Mutating a nanobody against a DUF4352 domain-containing protein

The starting design is a 118-residue nanobody that rests its three CDR loops and part of its framework against a DUF4352 domain-containing protein from Halorubraceae.

The target, possibly a single domain of that protein: MRRRRLLVLLAALGLGGGGVWATTDPPLPAREQIPEPTERPSTDTATATATATATPVPEYSETKTYGGKSLTVAAPETRRTLKFEDETVTAEDGSVFLLLKLTTTNVGDQSMNVPSMFGVRTEEGETEIREQYVADSRERILSPERKLFGEVAVYWPEATNGGWLYAEIPADASTVTFVWFFTTRVRDEEDREITYRVPVPD

The starting nanobody: QVQLVESGGGLVQPGGSLRLSCVDSRSNFSYNYKNWYRQAPGKERELVAALASNGGTGYADSVKGRFTISRDNAKNTVYLQMRDLKPEDTAVYYCNLVPRIRGEKDPWGQGTQVTVSS

Co-folded model of the target and the binder:
């Protein structure tokens, strides 16, 4: 698989999700939109401990809060290939896929859009991933199964949502900067880049 | 040159219904988040309903079960169906398409007035 196929798949995920589905009668309000609570902060500690086998890997998990939203970036993982239901995608020569577990909680007092704009910066300079968002034209990565982030648009106070994000990075990167591009017109908050310095596993 | 045109507002009695429409002529309509906001006099603008590009929806607590957001991508139109309207729903309603492209700003339209009064 070429880097262009991966980038197209990421963009297609977002575009595909915008199809005809919204014209049908929506289900019950927001209750069915309750976040999937599989990735809570307390779970990170227990899950990581249970999966350690040979050599303990330093756990990465960092939480930042801005504009009434809490976003945790955790569990960096690299793969040469990503398996989907309909194909396997391989990183370009000299690159790998970085996978990150995202968990977000609405810590404000109103319903808000979930975080949806992200990027990754590497040592080769600032390279934004244009039109980067986790979108569900493929709901999950397989082997092992990783549900992708971005299934829901909105969450209410105290609600939590989570999933996985991936990006192609240079194989020799030892760290990357993950960027959360915060933007809102609802609250008296400024647009902001919230950054996470993420170690890349060997 | 962005043209967001809200319509469908009006005066309605408590318990009544209205359907708001918003037309956006931009070519990226199908993959933007579609939002409805409202602003009552002297209050902050608040998010009322949202529709993600993949069809996921969300609503403010105050309107759950009464309001429904939907879209027609062929017509570049997002809708807000409001049922069981209450006096506290009185506000100017705005649609807003949150860009999925960094640095792009969504303009506000003029909005459409909804007044719920006996």
């Amino acid at each position: 698989m070429r880097r262009r196929r991966l980038l197209v798949l990421l963009a297609a995920l977002g575009l595909g999700g915008g199809g005809v589905w919204a014209t049908t009668d929506p289900p019950l309000p927001a209750r069915e939109q309750i976040p999937e609570p599989t990735e809570r902060p307390s779970t990170d500690t227990a899950t990581a401990t249970a999966t350690a086998t040979a050599t303990p890997v330093p756990e990465y998990s960092e939480t930042k809060t801005y504009g009434g939203k809490s976003l945790t970036v955790a569990a960096p993982e690299t793969r040469r290939t990503l398996k989907f239901e309909d194909e396997t995608v391989t990183a370009e020569d000299g690159s790998v896929f970085l996978l990150l577990k995202l968990t977000t909680t609405n810590v404000g007092d109103q319903s808000m859009n979930v975080p949806s704009m992200f990027g990754v910066r590497t040592e080769e300079g600032e390279t934004e991933i244009r039109e980067q968002y986790v979108a569900d034209s493929r709901e999950r990565i397989l082997s092992p199964e990783r549900k992708l982030f971005g299934e829901v648009a909105v969450y209410w106070p105290e609600a939590t949502n989570g999933g996985w994000l991936y990006a192609e990075i240079p194989a020799d990167a030892s760290t990357v900067t993950f960027v959360w591009f915060f933007t809102t017109r609802v609250r008296d908050e400024e647009d902001r880049e919230i950054t996470y310095r993420v170690p890349v596993p060997d | 040159q962005v043209q967001l045109v809200e319509s469908g507002g009006g005066l309605v009695q408590p318990g009544g219904s209205l359907r708001l429409s918003c037309v956006d002529s931009r070519s990226n309509f199908s993959y933007n988040y579609k939002n409805w906001y409202r602003q009552a006099p002297g209050k902050e603008r608040e998010l009322v309903a949202a529709l993600a590009s993949n069809g996921g929806t969300g609503y403010a607590d105050s309107v759950k079960g009464r309001f429904t957001i939907s879209r027609d991508n062929a017509k570049n139109t997002v809708y807000l169906q409001m049922r069981d309207l209450k006096p506290e729903d009185t506000a100017v309603y705005y649609c807003n398409l949150v860009p999925r492209i960094r640095g792009e700003k969504d303009p506000w339209g003029q909005g459409t007035q909804v007044t719920v009064s006996s």

Numbering is sequential along each chain. In the binder's CDR1, Tyr31 lies against target Leu15, Tyr33 against target Ser116 and Ala153, and Asn35 hydrogen-bonds to target Asn113. CDR2's Asn54 bonds to the target's Gly150 backbone, CDR3's Arg102 forms a salt bridge with target Glu193, and framework residues cover target Met112, Arg185 and Val186. All structures and outcomes here are computed predictions, not measurements.

Do tyrosine 31 to proline and asparagine 35 to proline make a stronger binder, a weaker one, or neither? Weaker, by prediction. No reliable pose emerges. Proline cannot reproduce the hydrogen bond to target Asn113 or the aromatic contact with Leu15, and it may distort CDR1.

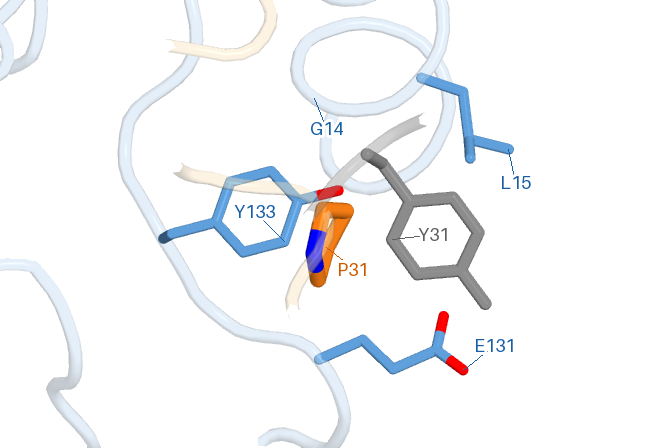
Tyrosine 31 (gray, old) to proline (orange, new) on the earlier pose, with target Leu15 and Tyr133 in blue. Here and below, any dashes link polar atoms that lie close in one sampled model; the text goes by what most predictions agree on, which may be fewer bonds.

Does a design with phenylalanine 29 to serine, asparagine 32 to phenylalanine and threonine 57 to isoleucine outperform the running best? Yes, it is predicted to bind far better, and all three mutations carry forward. In CDR1, Asn32 had no lasting contact, whereas Phe32 lies against target Ser116 and Met117, whose sulfur-bearing side chain suits an aromatic ring. Binder position 29 stays unengaged and 57 only grazes the surface. The pose shifts, and binder Tyr33 gains a hydrogen bond to the target's Val114 backbone. Phe32 is a plausible contributor, though untested alone.

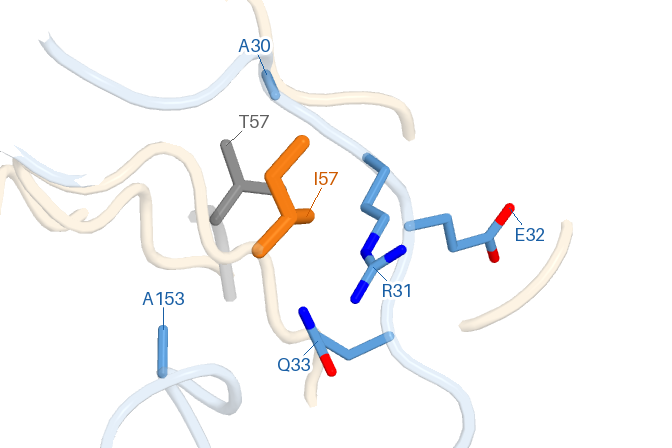
Threonine 57 to isoleucine, with target Glu32, Gln33 and Ala153.

Briefly, what do asparagine 28 to aspartate, phenylalanine 32 to tyrosine and isoleucine 57 to serine do to binding? Little, by prediction, so the running best stands. Binder Tyr32 keeps target Ser116 but loses Met117, Asp28 remains unengaged, and Ser57 stays peripheral. A new contact between binder Arg71 and target Trp21 may offset the loss.

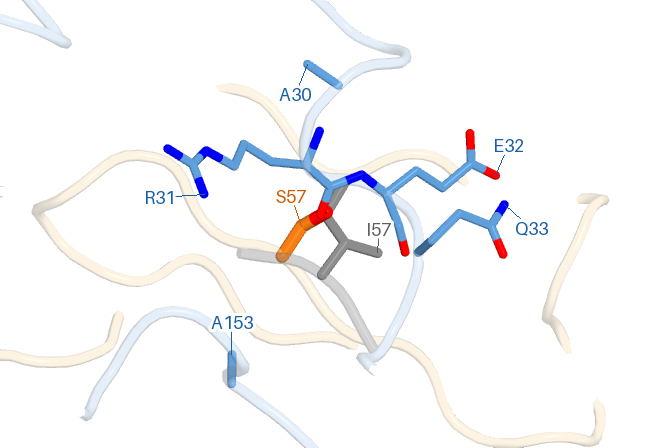
Isoleucine 57 to serine, with target Glu32, Gln33 and Ala153.

Where do asparagine 35 to tryptophan and tyrosine 59 to glutamate fall: stronger, weaker or unchanged? Predicted binding is far weaker, with no dependable pose. Tryptophan may be too large where asparagine bonded to target Asn113, and glutamate brings charge where tyrosine brushed the target's nonpolar Val154 and Trp156.

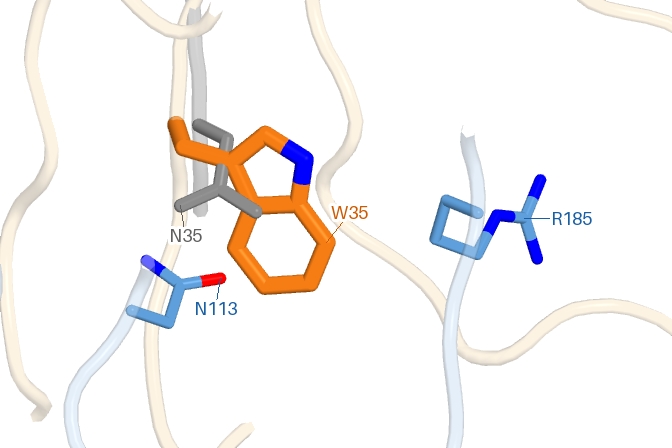
Asparagine 35 to tryptophan on the earlier pose, with target Asn113 and Arg185.

Do asparagine 96 to glutamine and arginine 102 to histidine beat the running best? No, this CDR3 pair is predicted to underperform. Binder Gln96 turns a faint contact with target Arg185 into a hydrogen bond to its backbone. His102 still meets target Phe181 but, shorter and mostly neutral, loses the salt bridges to Glu131 and Glu193. Binder Lys105 also loses its bridge to target Asp191, so lost charge pairing may outweigh the gains.

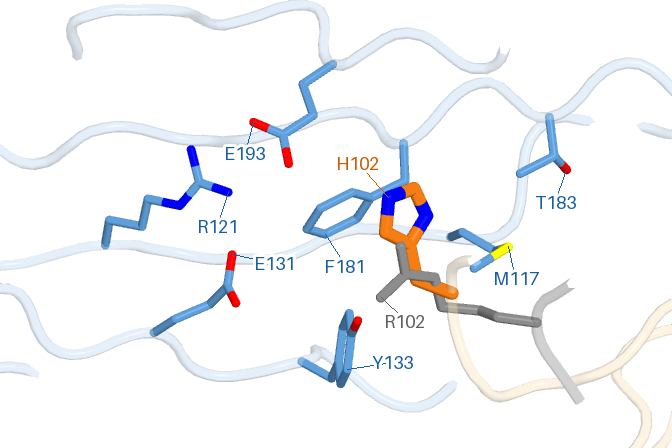
Arginine 102 to histidine, with target Glu131, Phe181 and Glu193.

How do glycine 58 to leucine and leucine 97 to phenylalanine affect binding? They are predicted to impair it severely, leaving the pose uncertain. Binder Gly58 skimmed target Ala153 and Val154, and Leu97 skimmed target Arg185. Either site may lack room for a larger residue.

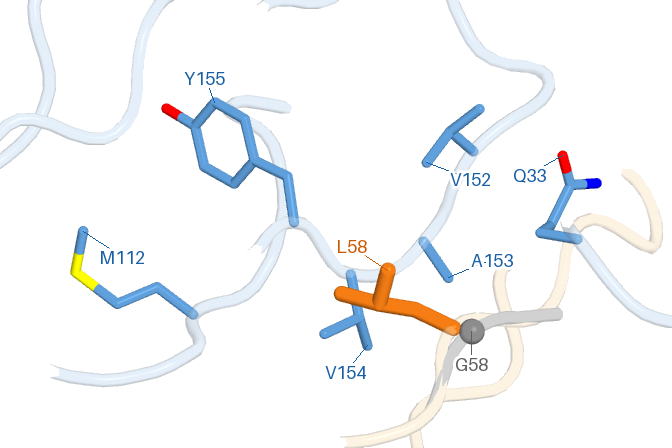
Glycine 58 to leucine on the earlier pose, with target Ala153 and Val154.

Is binding stronger, weaker or the same with glycine 55 to lysine and tyrosine 59 to phenylalanine? Stronger in the prediction, making this the running best. Binder position 55 has no stable contact before or after, and either ring at 59 just brushes target Val154 and Trp156. The pose moves, but the contacts do not explain the gain.

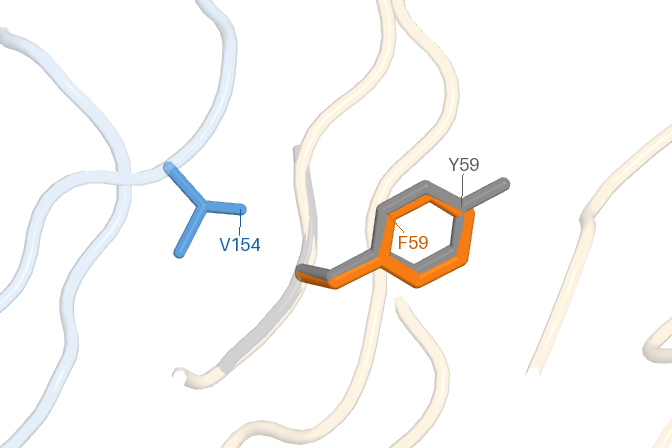
Tyrosine 59 to phenylalanine on the new pose, with target Val154.

Does pairing tyrosine 33 to serine with arginine 100 to glutamate surpass the running best? No, it is predicted to fall far short, without a trustworthy pose. Serine is probably too small to replace a ring that covered target Asn113, Ser116 and Ala153. Glutamate also reverses the charge of a residue that lightly touched target Met117.

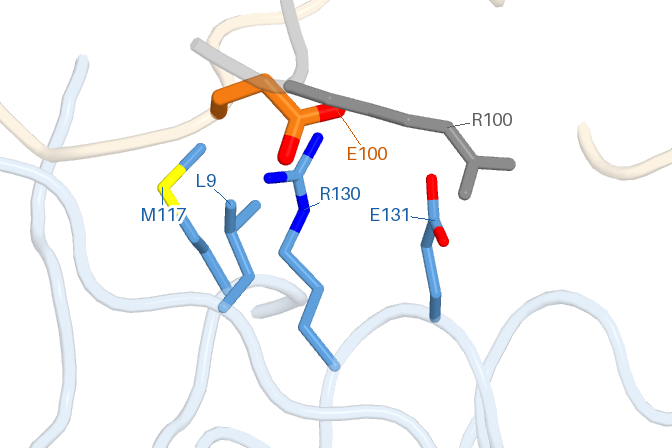
Arginine 100 to glutamate on the earlier pose, with target Met117, Arg130 and Glu131.

What is the effect of lysine 55 to glycine and glycine 56 to alanine? Predicted binding improves, and both mutations are kept. The restored Gly55 grazes target Glu32. Where Gly56 made only glancing contact, Ala56 settles against target Glu151 and Val152, and binder Asn54 regains its bond to the target's Gly150 backbone. The added methyl group may help seat CDR2.

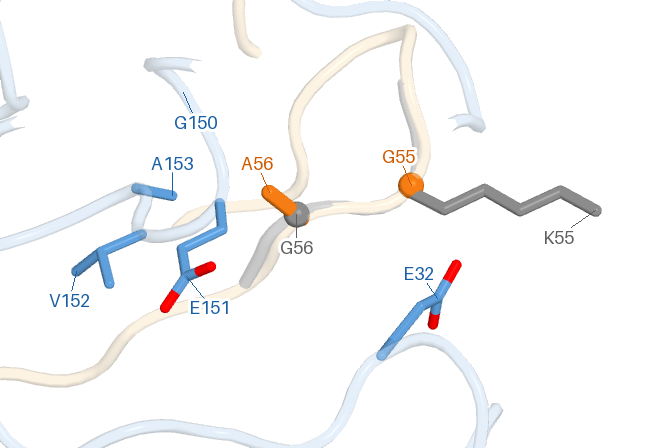
Glycine 56 to alanine and lysine 55 to glycine on the new pose, with target Glu32, Glu151 and Val152.

Do serine 53 to leucine, phenylalanine 59 to tyrosine and arginine 100 to leucine strengthen binding, weaken it or leave it alone? They are predicted to weaken it. Binder Arg100 leaned on target Tyr133 and Ser53 brushed it, but neither leucine holds a contact. Tyr59 stays marginal. Binder Ile57 also loses its backbone bond to target Ala153, so the cost may extend beyond the mutated sites.

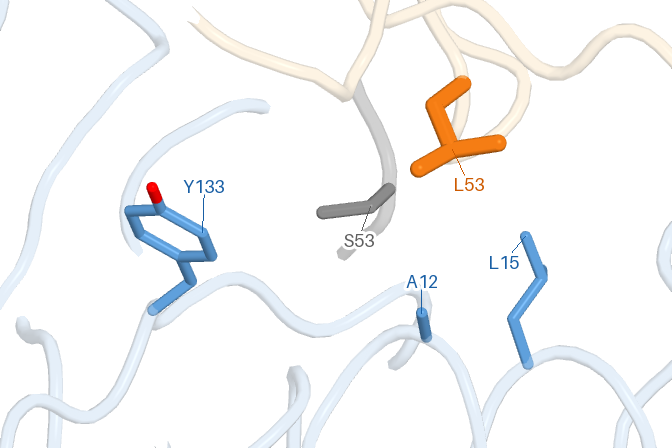
Serine 53 to leucine, with target Ala12, Leu15 and Tyr133.

Do tyrosine 33 to phenylalanine, serine 53 to glycine and glycine 55 to serine outdo the running best? No, computed binding is far worse and the pose is unresolved. Phenylalanine lacks the hydroxyl that likely bonds to the target's Val114 backbone. Binder positions 53 and 55 had only light contacts, but moving a glycine could also reshape CDR2.

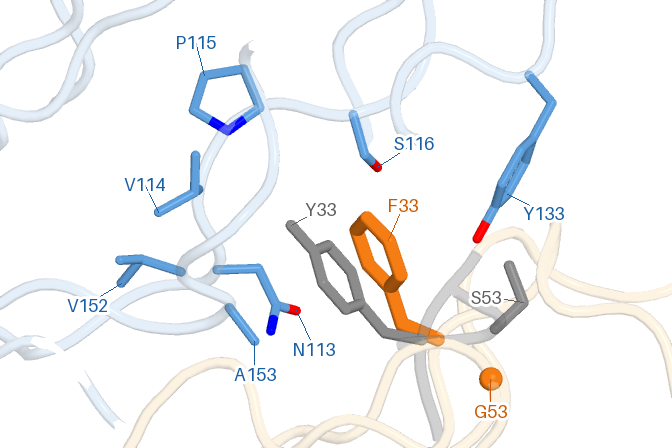
Tyrosine 33 to phenylalanine and serine 53 to glycine on the earlier pose, with target Val114 and Tyr133.

In short, what follows from tyrosine 33 to tryptophan and serine 53 to aspartate? A large drop in predicted binding. Binder Trp33 hydrogen-bonds to target Ser116 but gives up Asn113 and the Val114 backbone, while Asp53 loses serine's light touch on target Tyr133. Hydrogen bonds to target Ala153 and Arg185 also disappear, perhaps because the larger ring displaces the binder.

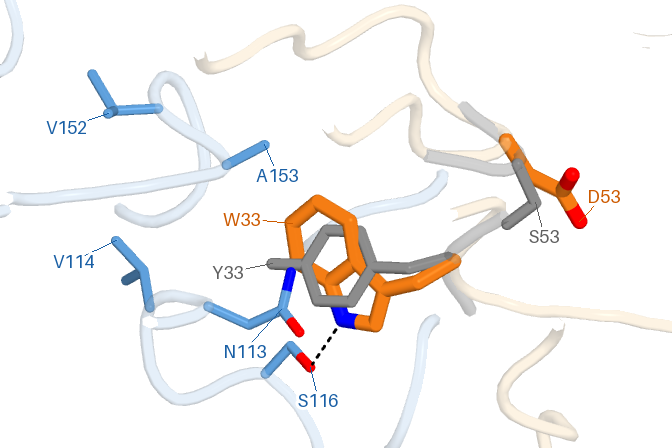
Tyrosine 33 to tryptophan and serine 53 to aspartate on the new pose, with target Val114, Ser116 and Ala153.

Stronger, weaker or unchanged: which describes asparagine 35 to tyrosine, phenylalanine 59 to leucine and lysine 105 to aspartate? Far weaker, as modelled, with no convincing pose. Binder Lys105 bonded to the target's Thr184 backbone and paired with Asp191, which aspartate would likely repel. Tyr35 may crowd target Asn113, while Leu59 replaces a ring that made little contact.

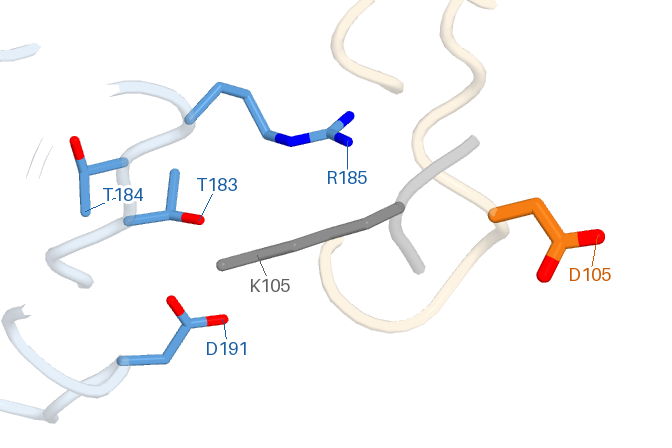
Lysine 105 to aspartate on the earlier pose, with target Thr184, Arg185 and Asp191.

Does a design with asparagine 54 to serine and arginine 100 to lysine improve on the running best? No, it is predicted to bind far worse. The shorter Ser54 loses the hydrogen bond to target Gly150. Lys100 keeps the charge but only grazes target Met117 and Tyr133, suggesting that arginine's flat guanidinium group fits the Tyr133 ring better.

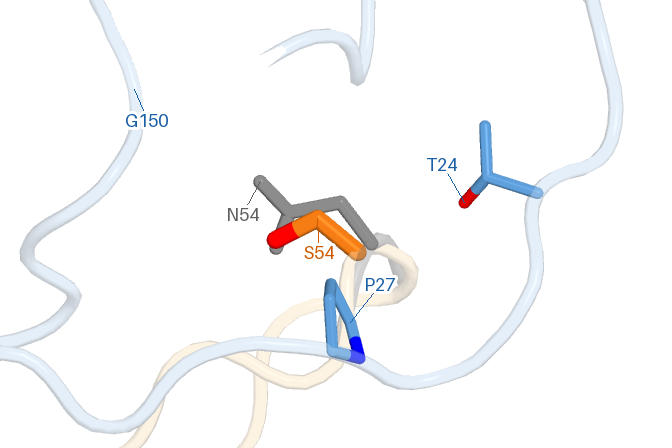
Asparagine 54 to serine on the new pose, with target Thr24, Pro27 and Gly150.

What do tyrosine 33 to arginine and arginine 102 to serine mean for binding? A steep predicted loss, and no settled pose. Arginine removes the ring that lay over target Ser116 and Ala153, while serine cannot form the salt bridge to target Glu193 and probably falls short of Phe181.

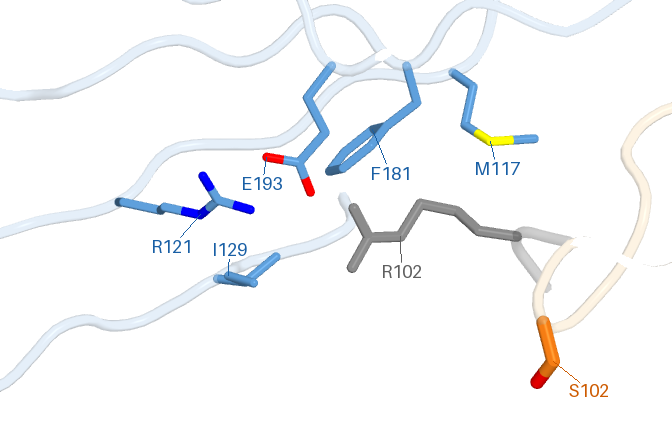
Arginine 102 to serine on the earlier pose, with target Arg121, Phe181 and Glu193.

Do glycine 58 to tyrosine and glycine 103 to threonine give a stronger, weaker or equal binder? A much weaker one, by prediction, that cannot be placed reliably. Binder Gly58 sat beside target Ala153 and Val154, and Gly103 beside target Asp191. Side chains here may clash or restrict the backbone.

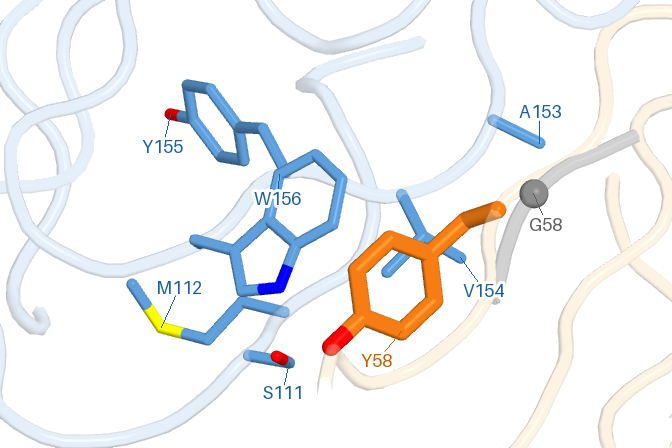
Glycine 58 to tyrosine on the earlier pose, with target Ala153, Val154 and Trp156.

The best design overall carries phenylalanine 29 to serine, asparagine 32 to phenylalanine, glycine 56 to alanine, threonine 57 to isoleucine and tyrosine 59 to phenylalanine. It has a confidently modelled interface and is predicted to bind far better than the start.

Its sequence: QVQLVESGGGLVQPGGSLRLSCVDSRSNSSYFYKNWYRQAPGKERELVAALASNGAIGFADSVKGRFTISRDNAKNTVYLQMRDLKPEDTAVYYCNLVPRIRGEKDPWGQGTQVTVSS

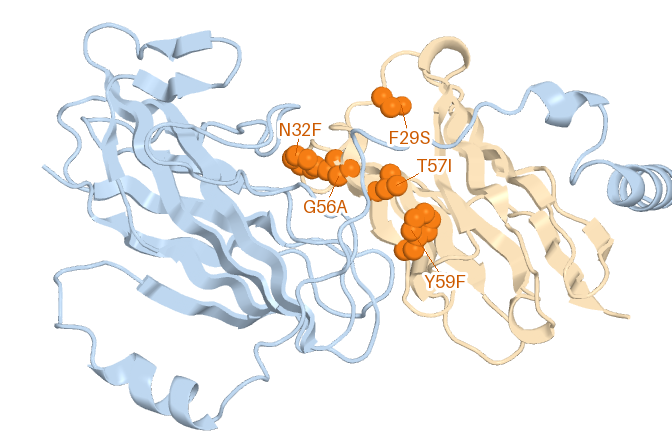
The final complex, with the target pale blue, the binder pale orange and mutated side chains as orange spheres.

Because mutations came in groups, each position's needs are inferred. In CDR1, the predictions favor an aromatic residue at 32 against target Ser116, tyrosine at 33 for the target's Val114 backbone, and compact, polar asparagine at 35 for target Asn113. In CDR2, they favor Asn54, Ala56 and Gly58 fitting closely along target Gly150 to Val154. In CDR3, they favor Arg100 against target Tyr133, with Arg102 and Lys105 offering long, positive side chains to target Glu193 and Asp191. Framework Tyr37, Leu47 and Trp108 add packing but go untested. The predictions disfavor replacing binder Tyr33, adding bulk at 35 or 58, putting prolines into CDR1, and removing or reversing CDR3's positive charges.